The target is the tRNA threonylcarbamoyladenosine biosynthesis protein TsaE, from Pseudomonadota.

Target sequence: MEGEYLVRDASETQALGQSFAAVVTAPAMIHLQGDLGAGKTTFIQGMVRGFGTDVAVLSPTYTLVEEYTTKKGRVHHLDLYRISGPEEVESLGLRDRCGPEDIVLIEWPDRGGQAVPIPTWKVSLEYLDTGRSVSIAKTRE

Starting minibinder sequence: GDEEEMRRIEARMNELAEKYEKKLLTNEEYDEYMRLWERLMELFARRAERRRRERRGGGAPASR

In silico complex, binder last:
């Protein structure tokens, strides 16, 4: 699943997220990087559906965290866009979300500094003239 | 104190993260990183609680 992919719209972005979810196993720490509007949340929506849940997938930009019980484990979607620094990450209970059955998806990981642990996967989304480029890299075997 | 411990932890975590980016981190070093990360989160929580009590003038008794 590692590589670079071209996606043209939200539907293709979600489909790629769903395909990526098939190769992810708990425990996992996944950092999603990219500018505002690059498609991070859309990609995660595809992932959460691919992990196997029937509930609506919500954006946690304002709530900071959403949890999903899925066929592949408990999925925690964190969006750190609005936090002020690393101490606020502790208040989100991240220590309790990194167990052996947990998959953690973090948007804007740099906002959390060292309070965000090193990833098992990095996903980067960048704007292109004709869509978006999605890079998927495994950072720990 | 806590601030000195945080600086030592952060420095070691940076060192381990650099090894990780180069694909040189052993399983034992990963376990060390995660223990340090958990300790750092504990120290962040302690600092946040101290700052909350200082804003209130210390009227509420401290707990855990």
């Amino acid at each position: 699943m590692e590589g670079e992919y071209l996606v043209r719209d939200a539907s293709e972005t979600q489909a790629l997220g769903q395909s990526f979810a098939a190769v992810v196993t708990a425990p996992a720490m996944i950092h999603l990087q990219g500018d505002l509007g690059a498609g991070k949340t859309t990609f995660i929506q595809g992932m959460v559906r691919g992990f196997g849940t029937d509930v609506a997938v919500l954006s946690p930009t304002y709530t900071l965290v959403e949890e999903y019980t899925t066929k592949k484990g408990r999925v925690h979607h964190l969006d750190l866009y609005r936090i002020s620094g690393p101490e606020e990450v502790e208040s989100l209970g991240l220590r309790d979300r990194c167990g052996p059955e947990d998959i953690v998806l973090i948007e804007w990981p740099d906002r959390g500094g060292q309070a965000v642990p090193i990833p098992t996967w990095k996903v980067s989304l960048e704007y292109l003239d004709t869509g978006r480029s999605v890079s998927i890299a495994k950072t720990r075997e | 104190g806590d601030e000195e411990e945080m600086r030592r932890i952060e420095a070691r975590m940076n060192e381990l993260a650099e090894k990780y980016e180069k694909k040189l981190l052993t399983n034992e070093e990963y376990d060390e990183y995660m223990r340090l990360w958990e300790r750092l989160m504990e120290l962040f929580a302690r600092r946040a609680e101290r700052r909350r009590r200082e804003r209130r003038g210390g009227g509420a008794p401290a707990s855990r």

Every structure and every effect on binding here is a computer's prediction, and none has been measured.

## Trp37 to Phe

We begin on the binder's second helix, changing Trp37 to Phe. The tryptophan lies against the target's Leu94, Arg95, Ala115 and Pro117, and hydrogen-bonds to the backbone of Ala115.

Set against the starting design, our parent for now, this variant is predicted to be a far weaker binder. It cannot be placed reliably on the target. Phenylalanine is smaller and has no ring NH, so it probably gives up both fit and the hydrogen bond. We keep Trp37.

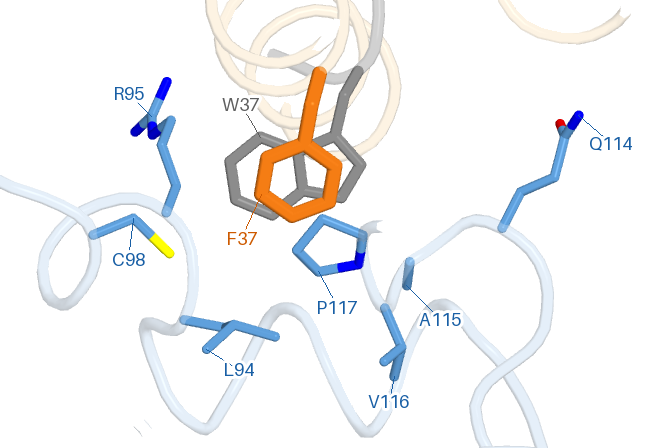
Binder Trp37 to Phe, with the old side chain gray, the new one orange, and target residues including Leu94, Arg95, Ala115 and Pro117 blue. Only one of the repeated predictions is pictured each time, with dashes for its possible hydrogen bonds; the text follows the consensus of the predictions, so the two can differ.

## Tyr33 to His

One turn away, we change Tyr33 to His. The tyrosine rests on the target's Pro117 and Ile118 and hydrogen-bonds to the Ile118 backbone.

If this substitution is introduced, binding is expected to improve, and the variant becomes the parent. Histidine keeps those contacts. Meanwhile, binder Leu25 reaches target Ile118, and binder Tyr30 gains a hydrogen bond to that residue's backbone and a contact with target Thr120. Perhaps the smaller ring lets its neighbors settle closer.

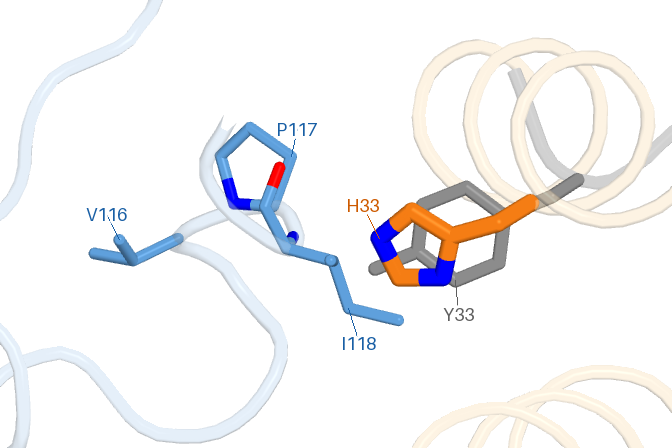
Binder Tyr33 to His, beside target Val116, Pro117 and Ile118.

## His33 to Val, Leu40 to Phe

Now we pair His33 to Val with Leu40 to Phe. The histidine holds the target's Pro117 and Ile118, while the leucine only grazes target Gln114.

Carrying both, the binder is predicted to be far weaker than the parent, so we take neither. There is no dependable bound structure to inspect. Valine cannot supply histidine's hydrogen bond, but the bulkier phenylalanine could also be responsible.

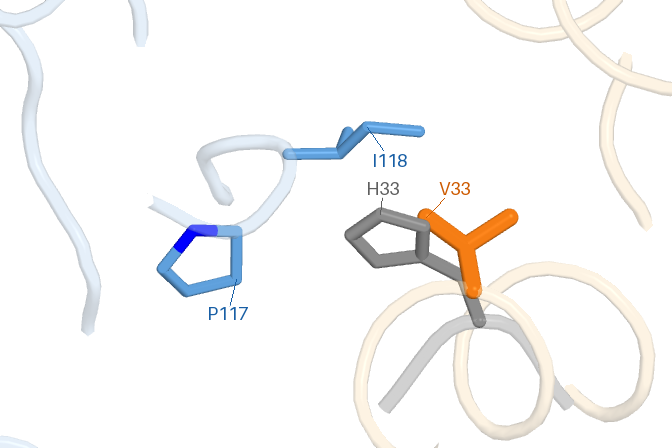
Binder His33 to Val near target Pro117 and Ile118, with the variant overlaid on the parent's pose.

## Ala17 to Met, Met41 to Ile

Here we change Ala17 to Met in the first helix and Met41 to Ile in the second. The alanine just brushes target Ile118, and the original methionine lies across target Glu90, Arg95 and Ala115.

Given these substitutions, computed binding drops sharply, and the parent stays. The variant's position on the target is uncertain. A long side chain at 17 might crowd the interface, or branched isoleucine might lack methionine's reach at 41.

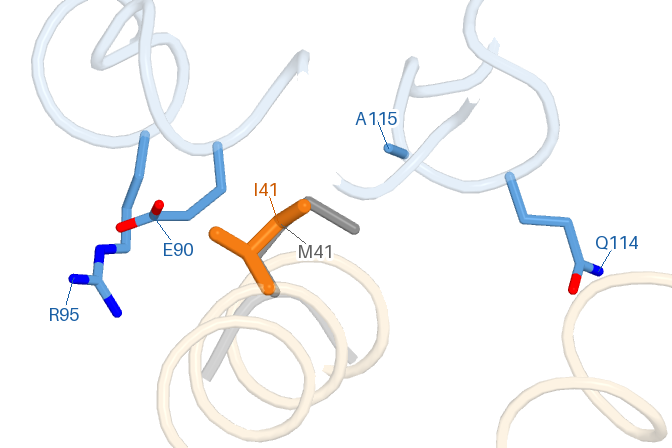
Binder Met41 to Ile, with target Glu90, Arg95, Gln114 and Ala115.

## Tyr20 to Trp

The binder's Tyr20, in the first helix, sits against the target's Ile118, Pro119 and Thr139. What happens if we change it to Trp?

Compared with the parent, the variant is modelled as a weaker binder, so Tyr20 remains. Tryptophan keeps those partners and adds target Lys122, but binder Leu25 loses target Ile118. The larger ring may gain its contact at a neighbor's expense.

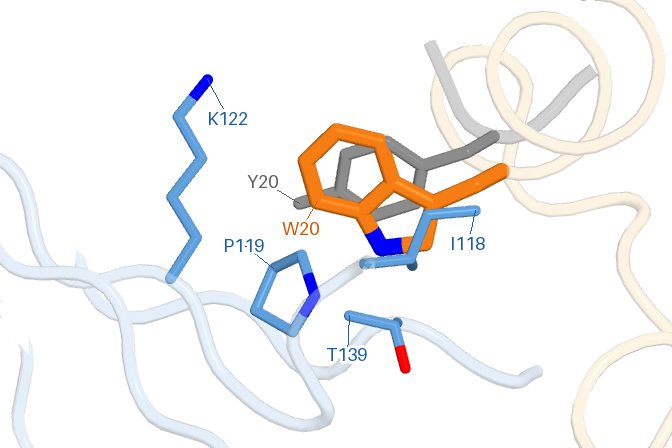
Binder Tyr20 to Trp, among target Ile118, Pro119, Lys122 and Thr139.

## Asn14 to Ser

Staying on the first helix, we change Asn14 to Ser. The asparagine hydrogen-bonds to the target's Gln114.

If we introduce serine, predicted binding stays about the same. Serine also bonds to Gln114, so either small polar side chain seems adequate. The parent is unchanged.

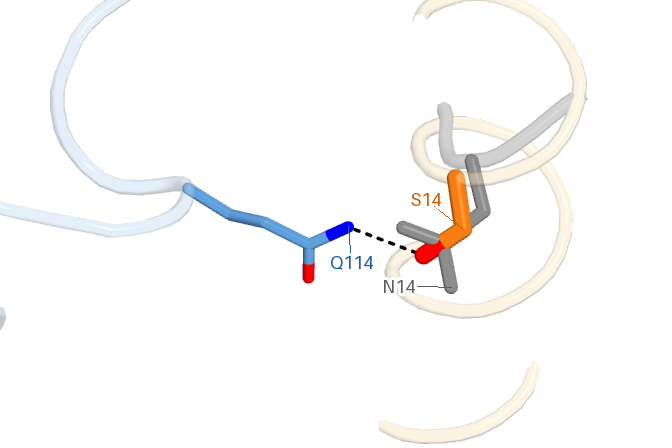
Binder Asn14 to Ser, next to target Gln114.

## Met13 to Arg, His33 to Asn

This variant combines Met13 to Arg with His33 to Asn. The methionine, on the first helix, makes slight contact with target Gln114. The histidine meets target Pro117 and Ile118, bonding to the latter's backbone.

With this pair, the binder is expected to be much weaker than the parent, and we set it aside. Arginine hydrogen-bonds to the target's Gln114 side chain and the backbone of Gln114 and Val116. Asparagine still touches Ile118 but loses Pro117 and the backbone bond. New polar contacts may not repay the loss of the ring, though we cannot separate the substitutions.

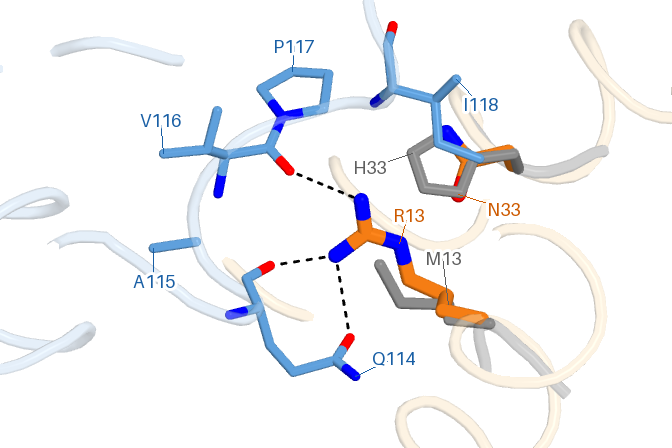
Binder Met13 to Arg and His33 to Asn, along target Gln114 through Ile118.

## Asn27 to Glu

Near the start of the second helix, we change Asn27 to Glu. The asparagine skims the target's Arg140 and Glu141.

Modelled binding drops with this substitution, so we retain Asn27. Glutamate forms no salt bridge with Arg140 and keeps only a faint contact with Glu141. Repulsion between the two acids is a plausible cause.

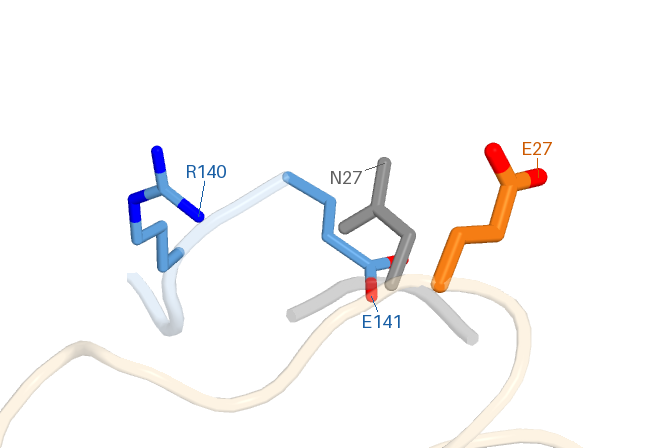
Binder Asn27 to Glu, near target Arg140 and Glu141.

## Glu10 to Gln, Asn14 to Ser

Next we combine Glu10 to Gln with Asn14 to Ser, both in the first helix. The glutamate leans on target Gln114 and hydrogen-bonds to it through the binder's backbone. The asparagine bonds to the same residue.

Set against the parent, this variant is a stronger binder in the prediction, and both substitutions go forward. Gln10 adds a side-chain hydrogen bond to Gln114, Ser14 preserves the bond at its position, and binder Phe44 picks up target Glu90. Since serine alone made little difference, glutamine likely supplies the gain, by itself or together with serine.

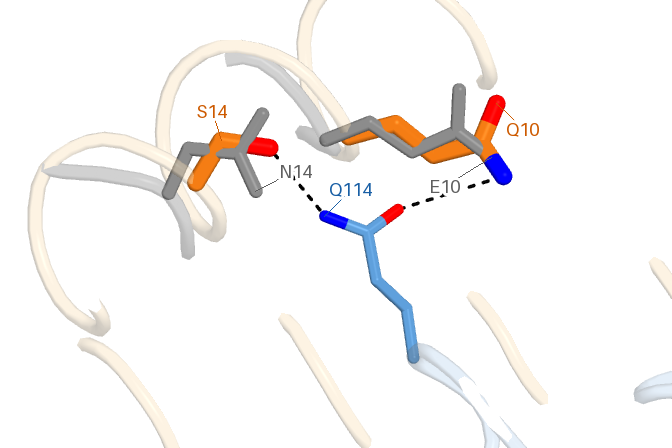
Binder Glu10 to Gln and Asn14 to Ser, around target Gln114.

## Asp31 to Tyr

On the second helix, the binder's Asp31 forms a salt bridge with the target's Arg140. We change it to Tyr.

Carrying tyrosine, the binder is predicted to be weaker than the parent, so Asp31 stays. The ring finds no lasting partner, and binder Tyr30 loses both target Thr139 and its bond to the target's Ile118 backbone. The salt bridge may help hold this neighborhood in place.

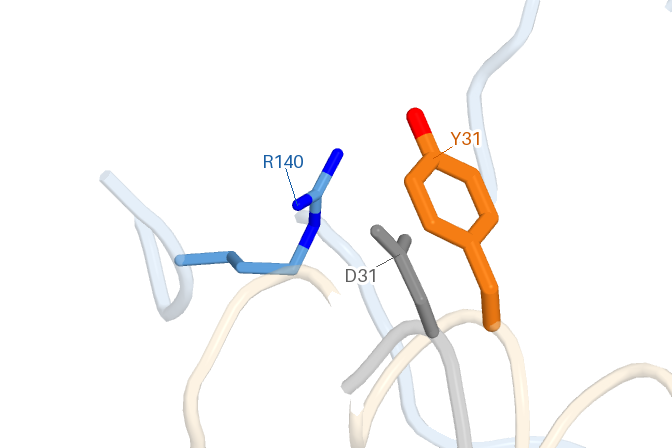
Binder Asp31 to Tyr, beside target Arg140.

## Tyr30 to Glu

Next door, we change Tyr30 to Glu. The tyrosine hydrogen-bonds to the target's Ile118 backbone and nestles against target Ile118, Thr139 and Arg140.

Given glutamate, computed binding falls steeply, and we keep the parent. A salt bridge to Arg140 does form, but the Ile118 and Thr139 contacts vanish. Binder Leu25 also loses Ile118, and binder His33 loses target Pro117 and its bond to the Ile118 backbone. A charge pair apparently cannot replace a ring that supports the surrounding packing.

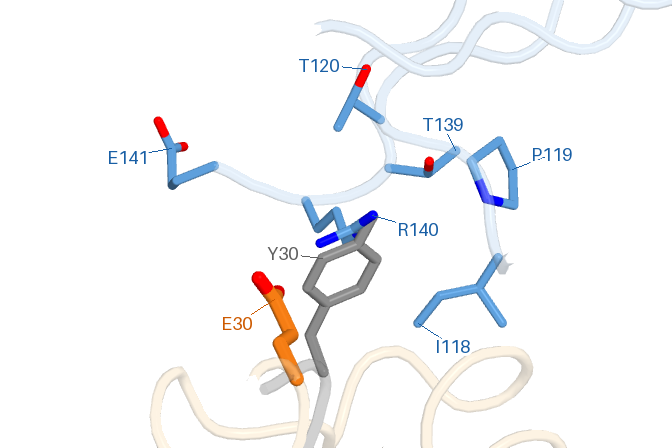
Binder Tyr30 to Glu, with target Ile118 through Thr120 and Thr139 through Glu141.

## Glu38 to Asp

Further along the second helix, we change Glu38 to Asp. The glutamate makes only glancing contact with the target's Arg95.

If aspartate goes in, binding is expected to stay about level, and we do not adopt it. The shorter acid forms a salt bridge with Arg95, while binder Tyr30 loses target Thr139. These may offset each other, or the bridge may be worth little in competition with water.

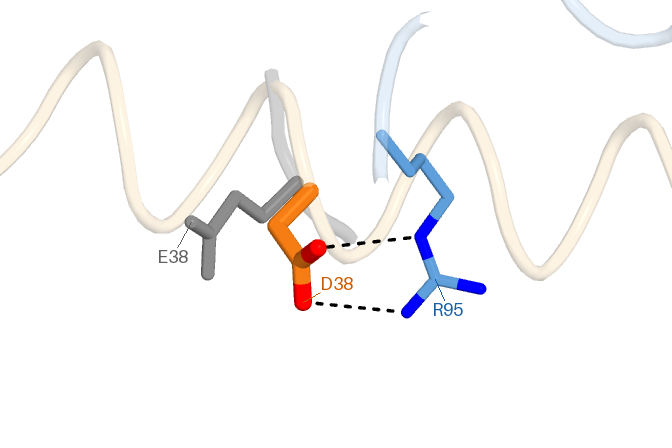
Binder Glu38 to Asp, next to target Arg95.

## Leu24 to Val, Phe44 to Met

Now we change Leu24 to Val in the loop and Phe44 to Met in the second helix. The leucine has no regular partner on the target, while the phenylalanine covers target Pro86, Glu87 and Glu90.

This variant is computed to be a stronger binder than the parent, and takes its place. Valine still lacks a partner, and methionine covers the same residues. Binder Glu38 settles against target Arg95, but binder Gln10 loses its side-chain bond to target Gln114, and binder Arg51 its salt bridge to target Glu87. These contacts don't explain the gain, and we cannot credit either substitution alone.

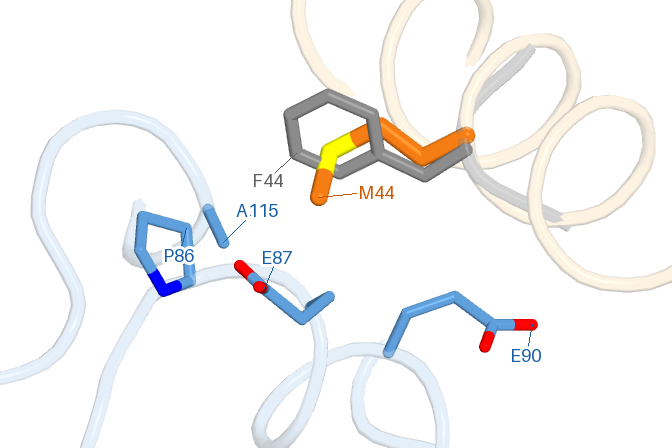
Binder Phe44 to Met, with target Pro86, Glu87, Glu90 and Ala115.

## Leu16 to Ile, Tyr30 to Arg

Consider Leu16 to Ile together with Tyr30 to Arg. The leucine, in the first helix, scarcely reaches target Ile118. The tyrosine bonds to that residue's backbone and contacts target Ile118, Thr120, Thr139 and Arg140.

If both are introduced, predicted binding weakens greatly, so neither goes forward. Isoleucine remains marginal. Arginine keeps the backbone bond but loses the ring's packing and puts positive charge near target Arg140, whose salt bridge with binder Asp31 disappears. Binder His33 loses its hydrogen bond too. Lost packing and repulsion probably outweigh a new backbone bond between binder Leu25 and target Glu141.

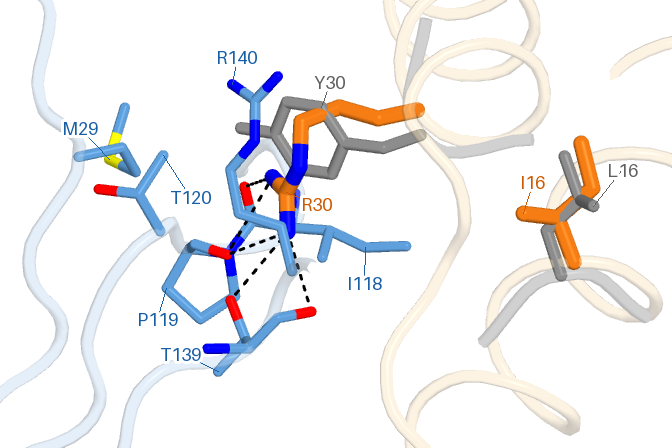
Binder Tyr30 to Arg and Leu16 to Ile, with target residues including Ile118, Thr120, Thr139 and Arg140.

## Ala45 to His

The binder's Ala45, on the second helix, rests against the target's Glu90. We change it to His.

Carrying histidine, the binder is expected to be about as strong as the parent, and we stay with alanine. Histidine keeps the contact and adds a hydrogen bond to Glu90. That bond may only just repay the cost of pulling water away from both groups.

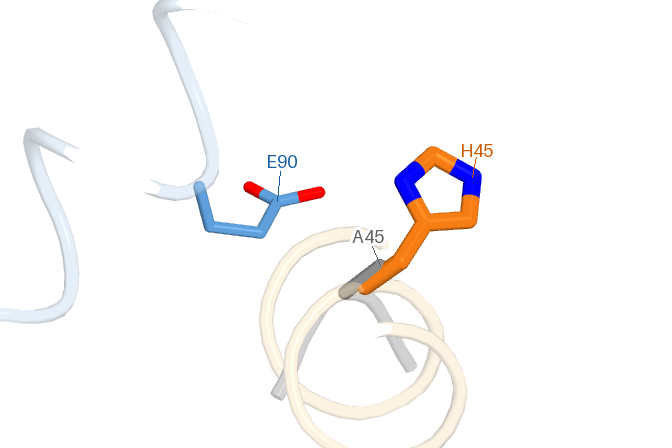
Binder Ala45 to His, beside target Glu90.

## Leu16 to Arg, Leu40 to Lys

Here we change Leu16 to Arg and Leu40 to Lys. The first leucine lightly touches target Ile118, and the second now lies against target Gln114.

With these substitutions, modelled binding drops a long way, and the parent stands. Arginine has no consistent partner, while lysine hydrogen-bonds to Gln114. Binder Gln10 and Ser14 lose their bonds to Gln114, binder Leu25 leaves Ile118, and binder Val24 meets target Thr139 through Glu141. This suggests that one or both charges shift how the binder sits.

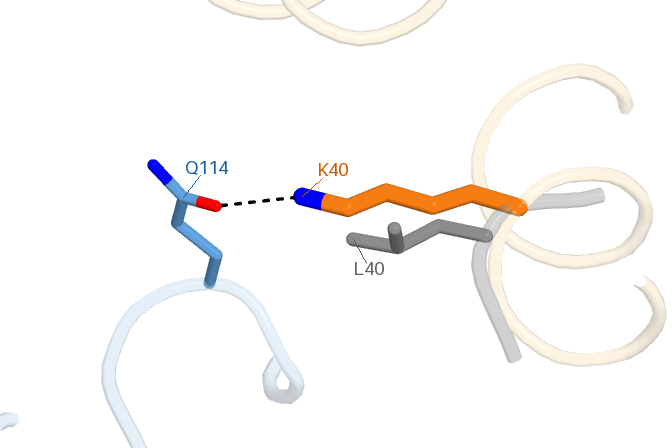
Binder Leu40 to Lys, near target Gln114.

## Tyr20 to Phe, Leu40 to Arg

We pair Tyr20 to Phe with Leu40 to Arg. The tyrosine contacts target Ile118, Pro119 and Thr139, and the leucine contacts target Gln114.

Against the parent, this variant is predicted to be a much weaker binder, so we leave it. Phenylalanine keeps tyrosine's partners, and arginine retains Gln114 while forming a salt bridge to target Glu90. However, binder Tyr30, Met41 and Met44 lose target Thr139, Ala115 and Pro86, respectively. Arginine may disturb nearby packing, although the missing tyrosine hydroxyl could matter too.

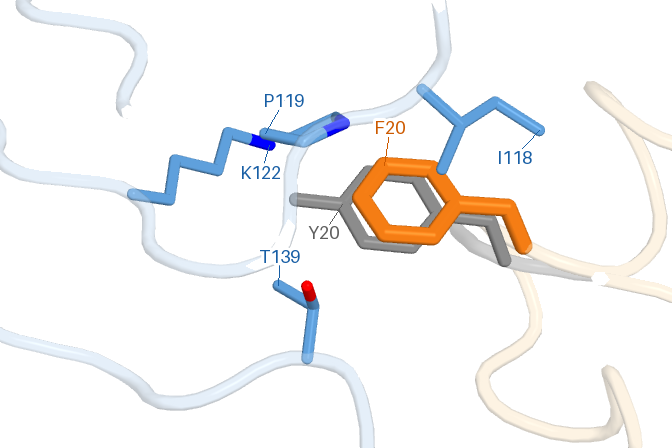
Binder Tyr20 to Phe, among target Ile118, Pro119, Lys122 and Thr139.

## Gln10 to Tyr, Tyr30 to Gln

Now take Gln10 to Tyr with Tyr30 to Gln. Binder Gln10 touches target Gln114 and bonds to it through its own backbone. Binder Tyr30 spans target Ile118, Thr120, Thr139 and Arg140 and bonds to the Ile118 backbone.

If we make this exchange, binding is expected to weaken severely, so we keep the parent. Tyr10 touches Gln114 without the bond, and Gln30 retains only Arg140. Binder His33 loses its hydrogen bond, and binder Glu38 and Leu40 lose their packing. Removing the ring at 30 is again a likely cause, though position 10 may contribute.

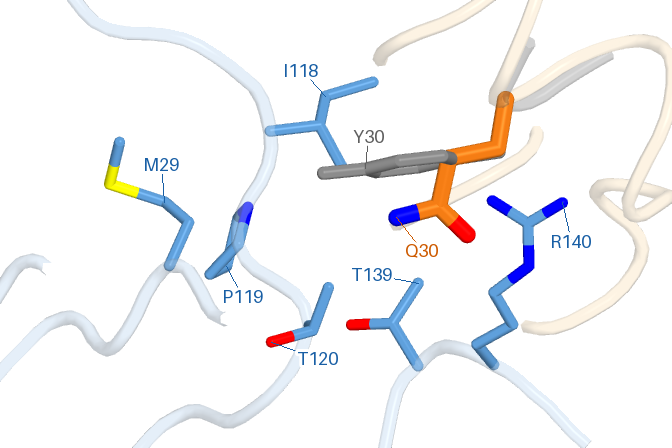
Binder Tyr30 to Gln, with target residues including Ile118, Thr120, Thr139 and Arg140.

## What this target wants

The best design carries Glu10 to Gln, Asn14 to Ser, Leu24 to Val, Tyr33 to His and Phe44 to Met. It is predicted to bind far better than the starting design, with a confidently modelled interface.

Final sequence: GDEEEMRRIQARMSELAEKYEKKVLTNEEYDEHMRLWERLMELMARRAERRRRERRGGGAPASR

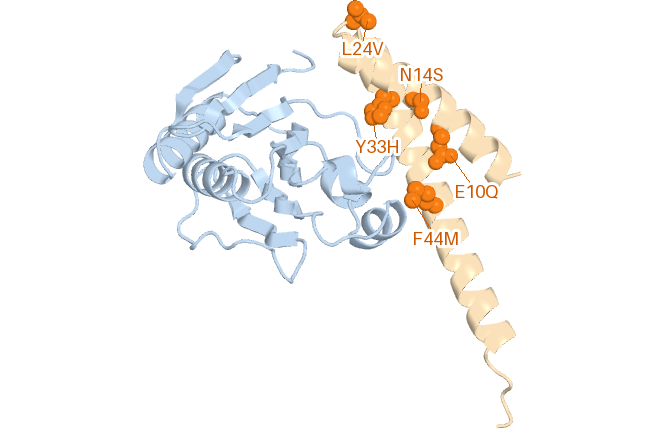
The final complex, with the target pale blue, the binder pale orange, and side chains that differ from the start as orange spheres.

The predictions favor rings along the target's Ala115 to Pro119 stretch, especially rings that also hydrogen-bond to its backbone. On the binder, that means tryptophan at 37, tyrosine at 30 and histidine at 33. At 20, tyrosine fares better than the larger tryptophan.

Around that center, they favor neutral polar residues at binder positions 10 and 14 and leucine at 40, all facing target Gln114, and aspartate at 31 to meet target Arg140. Methionines at binder positions 41 and 44 cover the target's helical patch, though neither position is tested alone.

The predictions argue against shrinking the binder's Trp37, removing its rings at 30 or 33, or placing an acid at 27 beside target Glu141. Every replacement of binder Leu40 also fares badly, always alongside another substitution. Extra polar bonds at binder positions 38 and 45 bring no clear gain, so the predictions favor preserving the rings' packing and backbone bonds over adding contacts around them.